Biochemist: The target is a DUF2383 domain-containing protein: MNNSQNQELHAVLKRFDPDTLVETVRELGEDWAKANSSASSLEETRKTLLAKLTREYMNNGLRSGAAGERAKSVSVSSAEQSALADERYEQHLDLMVQAREYSDITRVRYDMGKMRLELMRSQMATVRQEMSFSRFAT

The starting nanobody, numbered sequentially, is: EVQLVESGGGLVQPGGSLRLSCTASGMSTYPDIMGWYRQAPGNQRELAATIGLLGKTNYADSVKGRFTISRDKNTVYLQMNSLKPEDTAVYYCHLLAYRPGRGTLDYWGQGTQVTVSS

This is the structural model for those sequences.
Amino acid sequence: MNNSQNQELHAVLKRFDPDTLVETVRELGEDWAKANSSASSLEETRKTLLAKLTREYMNNGLRSGAAGERAKSVSVSSAEQSALADERYEQHLDLMVQAREYSDITRVRYDMGKMRLELMRSQMATVRQEMSFSRFAT
Amino acid sequence: EVQLVESGGGLVQPGGSLRLSCTASGMSTYPDIMGWYRQAPGNQRELAATIGLLGKTNYADSVKGRFTISRDKNTVYLQMNSLKPEDTAVYYCHLLAYRPGRGTLDYWGQGTQVTVSS
């Protein structure tokens, strides 16, 4: 290995700082995994929340009669309309949408980190191949 | 456990400015929405402003153009300009968070008094 090839190899190692880059990309991947899990959990529990709120409105209608007597029955459809308009359901949807947006951003950050790792690996491979050709040039 | 620590309230003349801040600690779940609610004596607590982790904001009509909400990670700020006597209220920091198995949870600060009077 000649001085020019050695200098090129050291320049690649300085540019990327491989140990730090690998650790940074690992952290980005973990950040995305956590963000995606939270977004998925909110998306998967939306219908559960709606069902819970619908039942709550049906039960409250049963309790609304005079002197604690059972009120007129509340239809499932009427209770569901009330649940859809409930602030708790609207808050869940707002948080759900923002969670998915955040998860998408953390995925982009992770993908960019992986692209930087691939660039480093490509530059190292180029230097290694130049070293091999230099050995056979004579 | 989640804790919200508020500061920045006080007494100010009409037309003046105040800046509220609130820092959330003990959070382990992403994402969340932070904001400020206010309650004047004899009134219901009402939304003033919210901000999400990516900076999406919402404002009550009564404060739009005069209040600016901003956020740096777990700290939220409310810059209140052109203050009016009707802005007099206790201002509460609010965190809307999701906990798997527990659902969507509201966390509230202790409140800070803002008084606008001549």

Structural biologist: All structures here are predicted, and every binding outcome is inferred from them rather than measured.

Biochemist: Compared with this starting template, is weaker binding predicted after editing the binder's isoleucine 33 to tyrosine and lysine 56 to histidine?

Structural biologist: Yes, far weaker binding is predicted. Ile33 in CDR1 rests against target Asp94, Leu95 and Gln98, while binder Lys56 is peripheral. The mutant cannot be placed reliably, so crowding by tyrosine is only a guess.

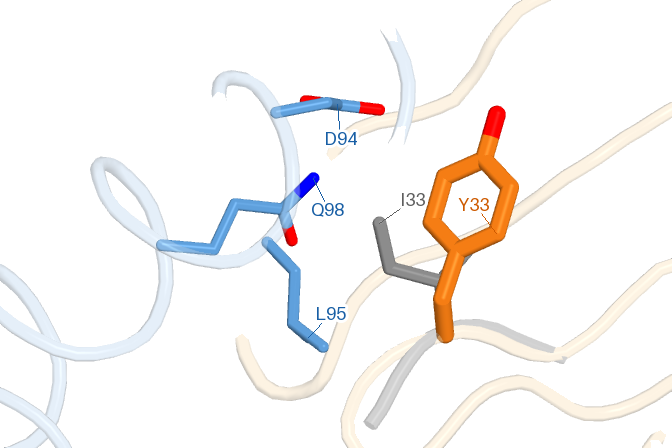
Isoleucine 33 (gray) to tyrosine (orange), overlaid on the template's pose, with target Asp94, Leu95 and Gln98 (blue). Each close-up shows one of several predicted models, with close polar atoms joined by dashes; the text counts only contacts that most of the models share.

Biochemist: Will leucine 54 to tryptophan and tyrosine 98 to tryptophan let the binder engage more strongly in the prediction?

Structural biologist: No, less strongly, as modelled. Trp54 in CDR2 gains a hydrogen bond to target Glu101. In CDR3, Trp98 still meets target Ser41 and Leu42 but loses tyrosine's hydrogen bond to that serine, perhaps outweighing the gain.

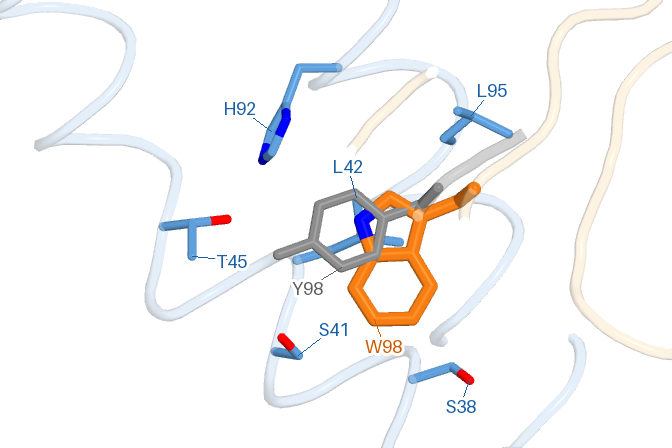
Tyrosine 98 to tryptophan, with target Ser41 and Leu42.

Biochemist: Is the binder worse after isoleucine 33 to lysine, glycine 52 to glutamine, leucine 54 to histidine and alanine 97 to isoleucine?

Structural biologist: Yes, predicted binding is far worse. No dependable pose emerges, though lysine may put a charge where binder Ile33 covered the target's hydrophobic Leu95.

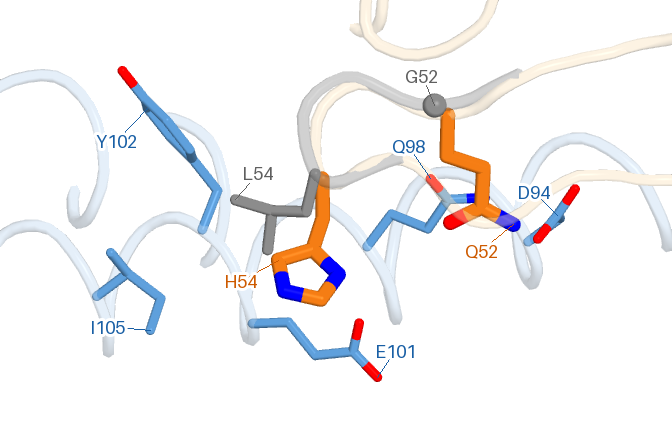
Leucine 54 to histidine and glycine 52 to glutamine, overlaid on the template's pose, with target Gln98 and Tyr102.

Biochemist: Should tyrosine 98 to phenylalanine with proline 100 to leucine be considered a downgrade?

Structural biologist: Yes, a large predicted downgrade. Phenylalanine lacks the hydroxyl for bonding to target Ser41, and replacing proline could loosen CDR3, but the pose is too uncertain to tell.

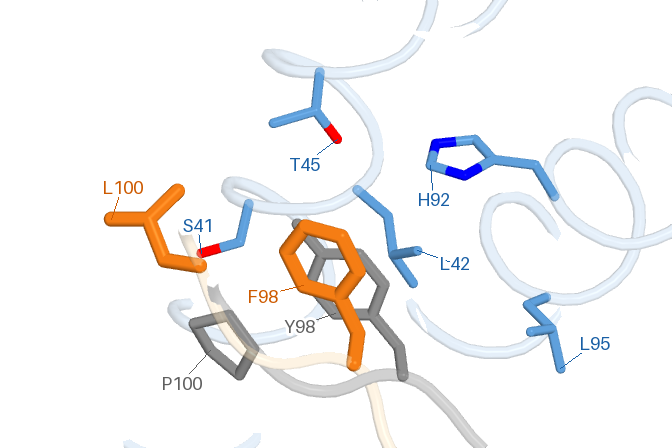
Tyrosine 98 to phenylalanine and proline 100 to leucine, with target Ser41 and Leu42.

Biochemist: Is weaker binding expected from aspartate 32 to asparagine and glycine 52 to asparagine?

Structural biologist: No, better binding is expected, and this becomes the template. Both positions previously just grazed the target. Now Asn32 makes a backbone hydrogen bond with target Gln98, and Asn52 hydrogen-bonds to target Asp94. Binder Tyr37 and Leu53 gain bonds to target Glu87 and Gln98 respectively, although CDR2 loses contact with target Tyr102. Neutral amides plausibly suit this acidic surface, but neither edit is tested alone.

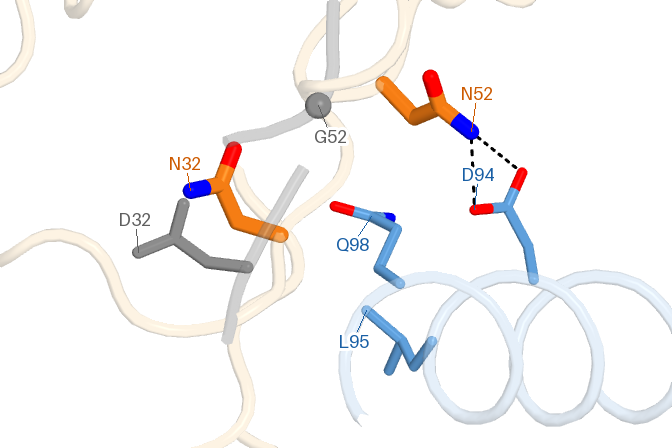
Glycine 52 to asparagine and aspartate 32 to asparagine, with target Asp94 and Gln98.

Biochemist: Will asparagine 32 to glycine and leucine 54 to isoleucine strengthen modelled engagement?

Structural biologist: No, weaker engagement is expected. Gly32 loses the backbone bond with target Gln98, and Ile54 trades target Gln98 for Tyr102 as the binder shifts. Glycine's flexibility may unsettle CDR1.

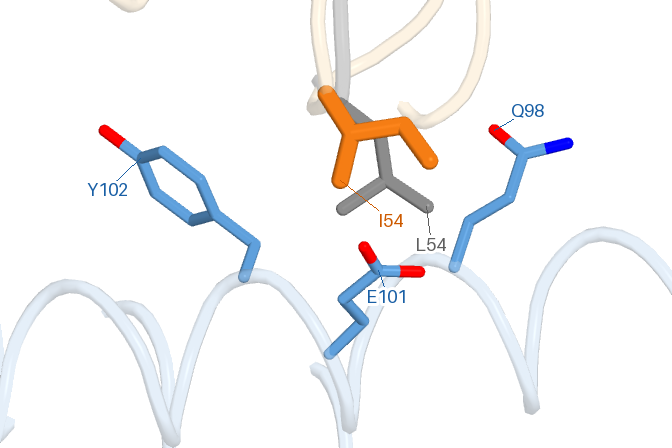
Leucine 54 to isoleucine in the mutant's pose, with target Gln98, Glu101 and Tyr102.

Biochemist: Is the binder worse after isoleucine 33 to leucine and leucine 53 to valine?

Structural biologist: Yes, computed binding is much worse. Ile33 touched target Gln91, Asp94 and Leu95, whereas its replacement holds no lasting contact in an altered pose. Binder Val53 meets target Tyr102, but the backbone bonds with target Gln98 disappear. Side-chain shape seems to matter beyond hydrophobicity.

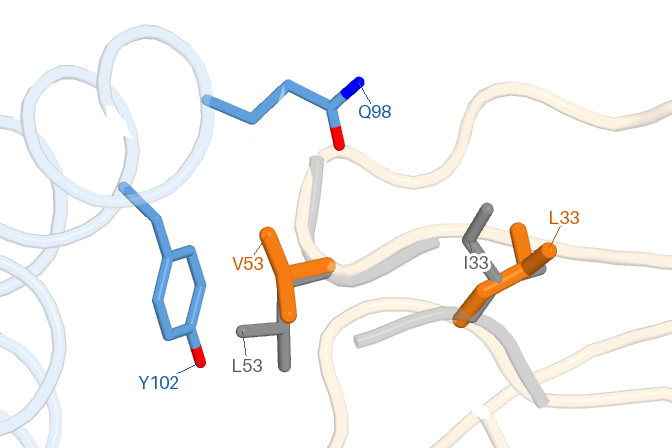
Isoleucine 33 to leucine and leucine 53 to valine in the mutant's pose, with target Gln98 and Tyr102.

Biochemist: Are proline 31 to threonine, isoleucine 33 to tyrosine, leucine 53 to isoleucine and leucine 96 to methionine together a downgrade?

Structural biologist: Yes, a predicted downgrade. Tyr33 hydrogen-bonds to target Asp94 and Gln98, but the binder moves. Its Thr31 loses proline's contacts, and its Asn32, Tyr37 and Asn52 lose hydrogen bonds, apparently a poor exchange.

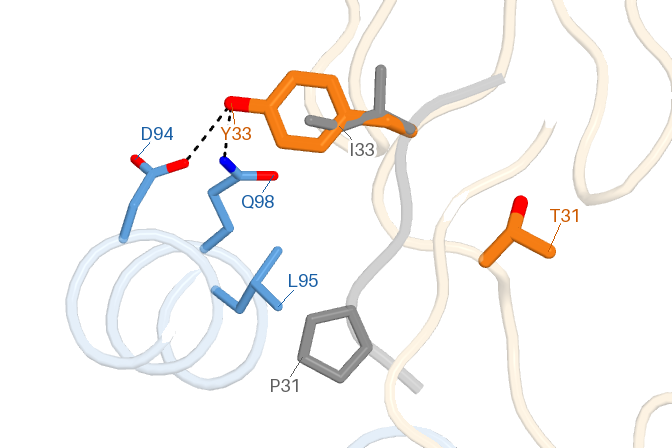
Isoleucine 33 to tyrosine and proline 31 to threonine in the mutant's pose, with target Asp94 and Gln98.

Biochemist: Is weaker binding predicted from proline 31 to alanine, asparagine 32 to tyrosine, asparagine 52 to isoleucine and leucine 96 to isoleucine?

Structural biologist: Yes, much weaker binding is predicted. Tyr32 reaches target Leu42 and Leu95 in a shifted pose, but binder positions 31 and 96 disengage. Isoleucine's side chain also cannot replace asparagine's hydrogen bond to target Asp94.

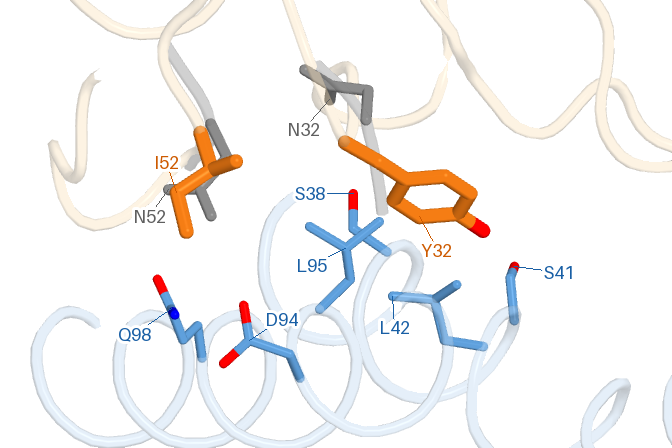
Asparagine 32 to tyrosine and asparagine 52 to isoleucine in the mutant's pose, with target Leu42 and Gln98.

Biochemist: Will asparagine 52 to arginine and leucine 54 to serine tighten computed binding?

Structural biologist: No, predicted binding is far weaker. Arginine might be too long for asparagine's place beside target Asp94, and serine offers less surface to target Gln98 and Glu101. Without a trustworthy pose, that remains conjecture.

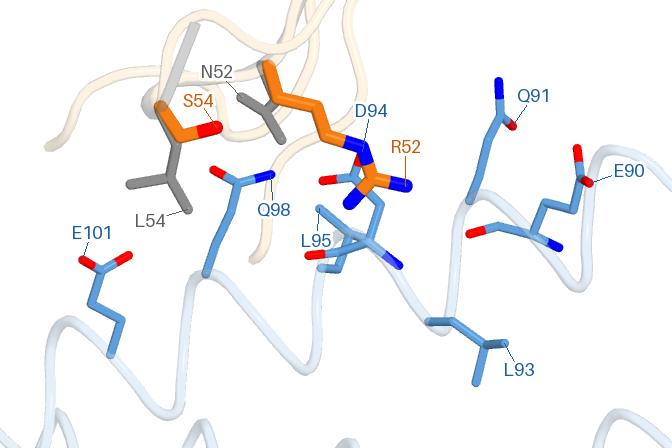
Asparagine 52 to arginine and leucine 54 to serine, overlaid on the template's pose, with target Asp94 and Glu101.

Biochemist: Is the binder worse after asparagine 52 to glutamine and leucine 54 to glutamine?

Structural biologist: Yes, far worse in the prediction. Gln52 keeps an amide yet loses the bond to target Asp94, suggesting that length matters. Binder Gln54 lies against target Tyr102 and Ile105 instead of Gln98 and Glu101.

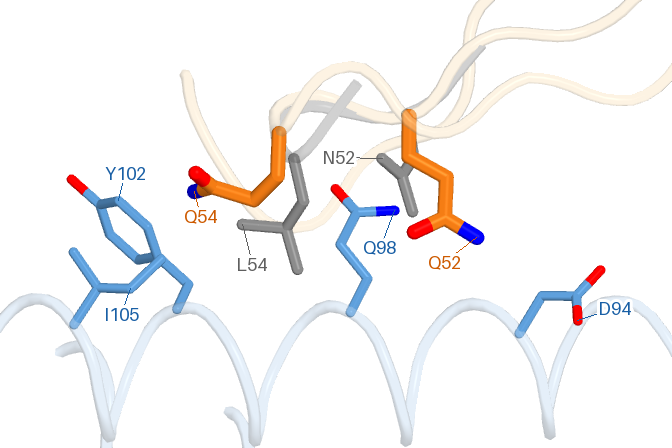
Leucine 54 and asparagine 52 to glutamine in the mutant's pose, with target Asp94 and Tyr102.

Biochemist: Should leucine 53 to phenylalanine with leucine 96 to valine count as a downgrade?

Structural biologist: Yes, a modelled downgrade. Phe53 keeps the backbone bond with target Gln98 and adds contact with target Tyr102. In CDR3, however, valine only brushes target Gln91 and Leu95, probably lacking leucine's reach.

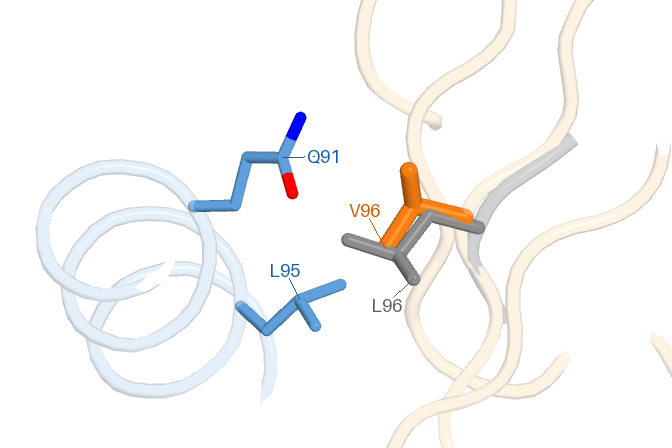
Leucine 96 to valine, with target Gln91 and Leu95.

Biochemist: Is weaker binding expected from leucine 53 to aspartate and tyrosine 98 to aspartate?

Structural biologist: Yes, far weaker binding is expected. Asp53 loses the backbone bond with target Gln98, and binder Asp98 gives up target Ser38 and Ser41, retaining only Leu42. The acidic surface may also disfavor added negative charge.

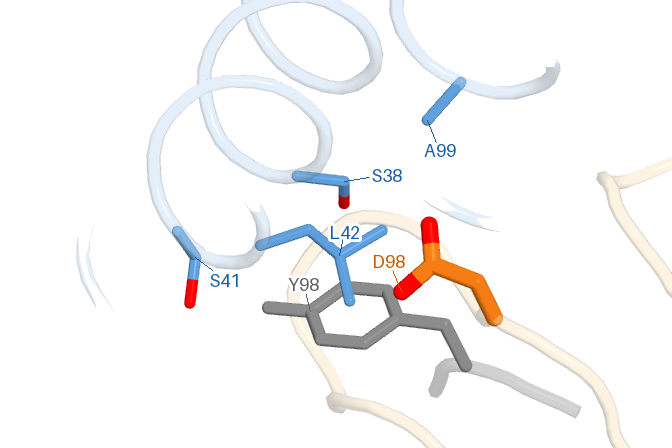
Tyrosine 98 to aspartate, with target Ser38, Ser41 and Leu42.

Biochemist: Will proline 31 to tryptophan, asparagine 32 to alanine, tyrosine 98 to asparagine and proline 100 to asparagine strengthen predicted engagement?

Structural biologist: No, expected engagement is much weaker. Asparagine may fall short of target Ser41 and Leu42, which tyrosine reached, but no credible pose is available to explain the result.

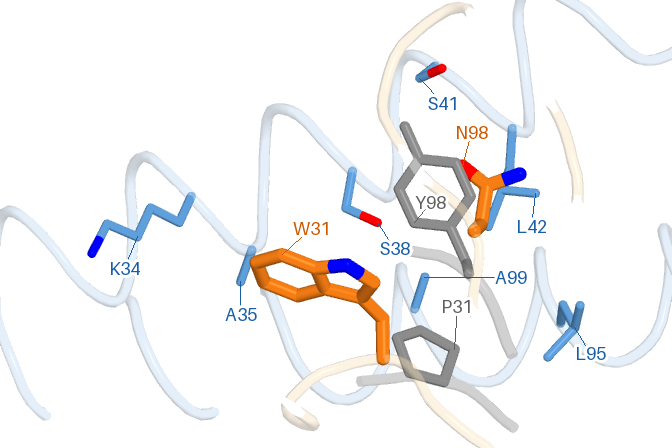
Proline 31 to tryptophan and tyrosine 98 to asparagine, with target Ser41 and Leu95.

Biochemist: Is the binder worse after proline 31 to glycine, asparagine 32 to glycine, leucine 53 to valine and leucine 54 to phenylalanine?

Structural biologist: Yes, predicted binding is far worse. All four replaced residues contacted target Gln98. Adjacent glycines could make CDR1 floppy, though the mutant's placement is unresolved.

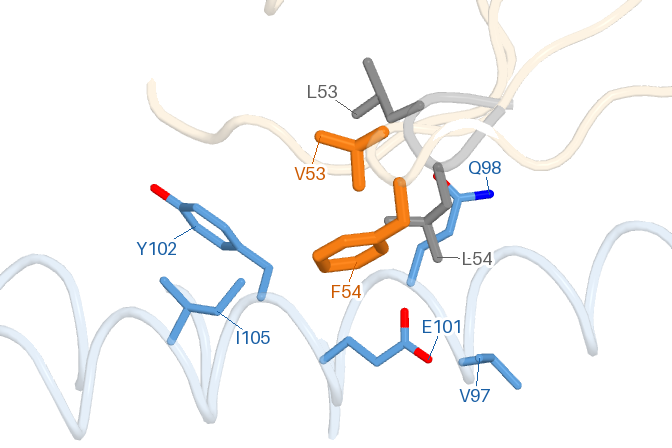
Leucine 54 to phenylalanine and leucine 53 to valine, with target Gln98 and Tyr102.

Biochemist: Do tyrosine 30 to asparagine, proline 31 to isoleucine, proline 100 to tyrosine and threonine 104 to isoleucine amount to a downgrade?

Structural biologist: No, a predicted upgrade, which becomes the template. In CDR1, Asn30 hydrogen-bonds to target Tyr102 where tyrosine had no stable contact, and binder Ile31 still covers target Leu95 and Ala99. Two marginal CDR3 positions now engage: Tyr100 leans on target Lys34, and Ile104 on target Leu42 and Leu95. Binder Leu53 loses its backbone bond, but broader nonpolar contact may compensate. No single edit can take the credit.

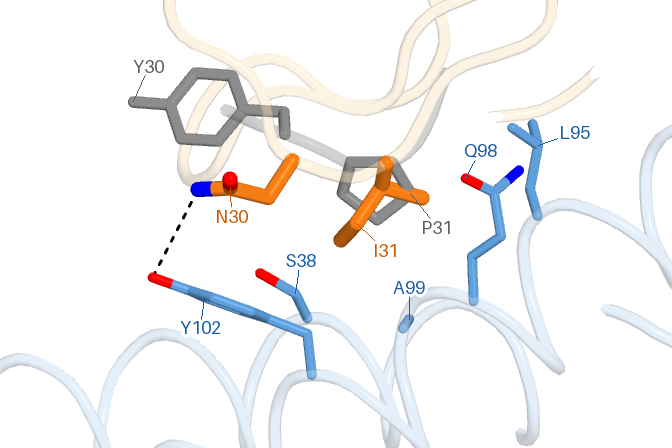
Proline 31 to isoleucine and tyrosine 30 to asparagine, with target Leu95, Ala99 and Tyr102.

Biochemist: Is weaker binding predicted from isoleucine 31 to tryptophan, asparagine 32 to tyrosine, leucine 53 to histidine and tyrosine 100 to glutamate?

Structural biologist: Yes, much weaker binding is predicted. Glu100 scarcely reaches target Lys34 despite its complementary charge. Yet binder Trp31 and His53 gain contacts and Tyr32 keeps the backbone bond, so contacts explain this large drop poorly.

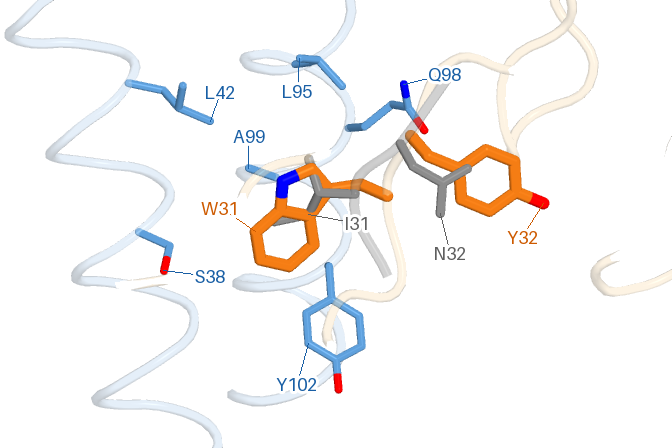
Isoleucine 31 to tryptophan and asparagine 32 to tyrosine, with target Gln98 and Tyr102.

Biochemist: Will asparagine 32 to aspartate, threonine 50 to asparagine, tyrosine 98 to glycine and isoleucine 104 to proline let the modelled binder engage more strongly?

Structural biologist: No, far less strongly, as computed. Binder Asp32 retains the backbone bond and Pro104 still meets both target leucines, but glycine abandons target Ser38, Ser41 and Leu42. That loss is a plausible cause, though not an isolated one.

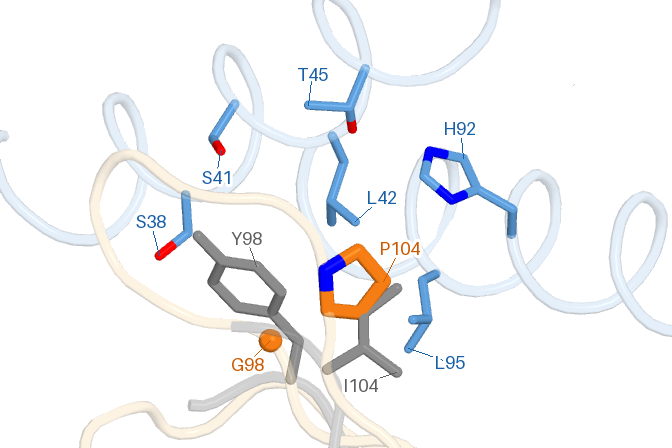
Isoleucine 104 to proline and tyrosine 98 to glycine, with target Ser41, Leu42 and Leu95.

Biochemist: Which design is best overall?

Structural biologist: The template carrying Asn30, Ile31, Asn32, Asn52, Tyr100 and Ile104, which has a confidently modelled interface and far better predicted binding than the start: EVQLVESGGGLVQPGGSLRLSCTASGMSTNINIMGWYRQAPGNQRELAATINLLGKTNYADSVKGRFTISRDKNTVYLQMNSLKPEDTAVYYCHLLAYRYGRGILDYWGQGTQVTVSS

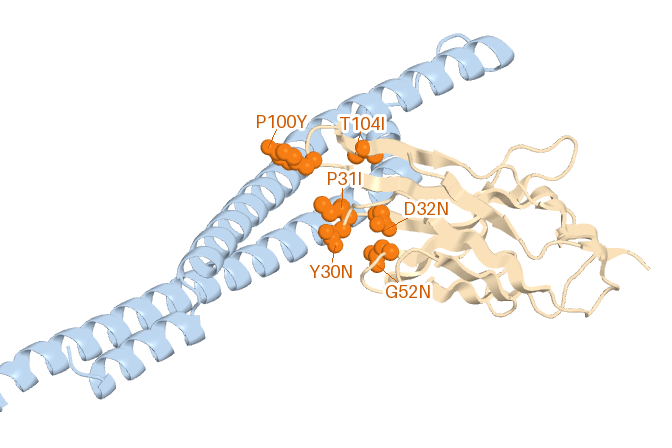
The final complex, with the target pale blue, the binder pale orange and changed side chains as orange spheres.

Biochemist: What does this target want from a binder?

Structural biologist: The predictions favor aliphatic side chains around the target's helical Leu95, supplied by binder Ile31, Ile33, Leu96 and Ile104, with Leu54 against target Gln98 and Glu101. Around these, they favor neutral hydrogen-bonding residues: Asn52 for target Asp94, Asn30 for target Tyr102, framework Tyr37 for target Glu87 and Gln91, and Asn32 with its backbone bond to target Gln98. In CDR3, they favor Tyr98 against target Ser41 and Leu42, and Tyr100 against target Lys34.

They disfavor mutants that replace binder Ile33, Asn52, Leu54, Leu96 or Tyr98, even conservatively, and those adding charges or glycines at the interface. Because the edits always come in groups, each positional preference remains an inference.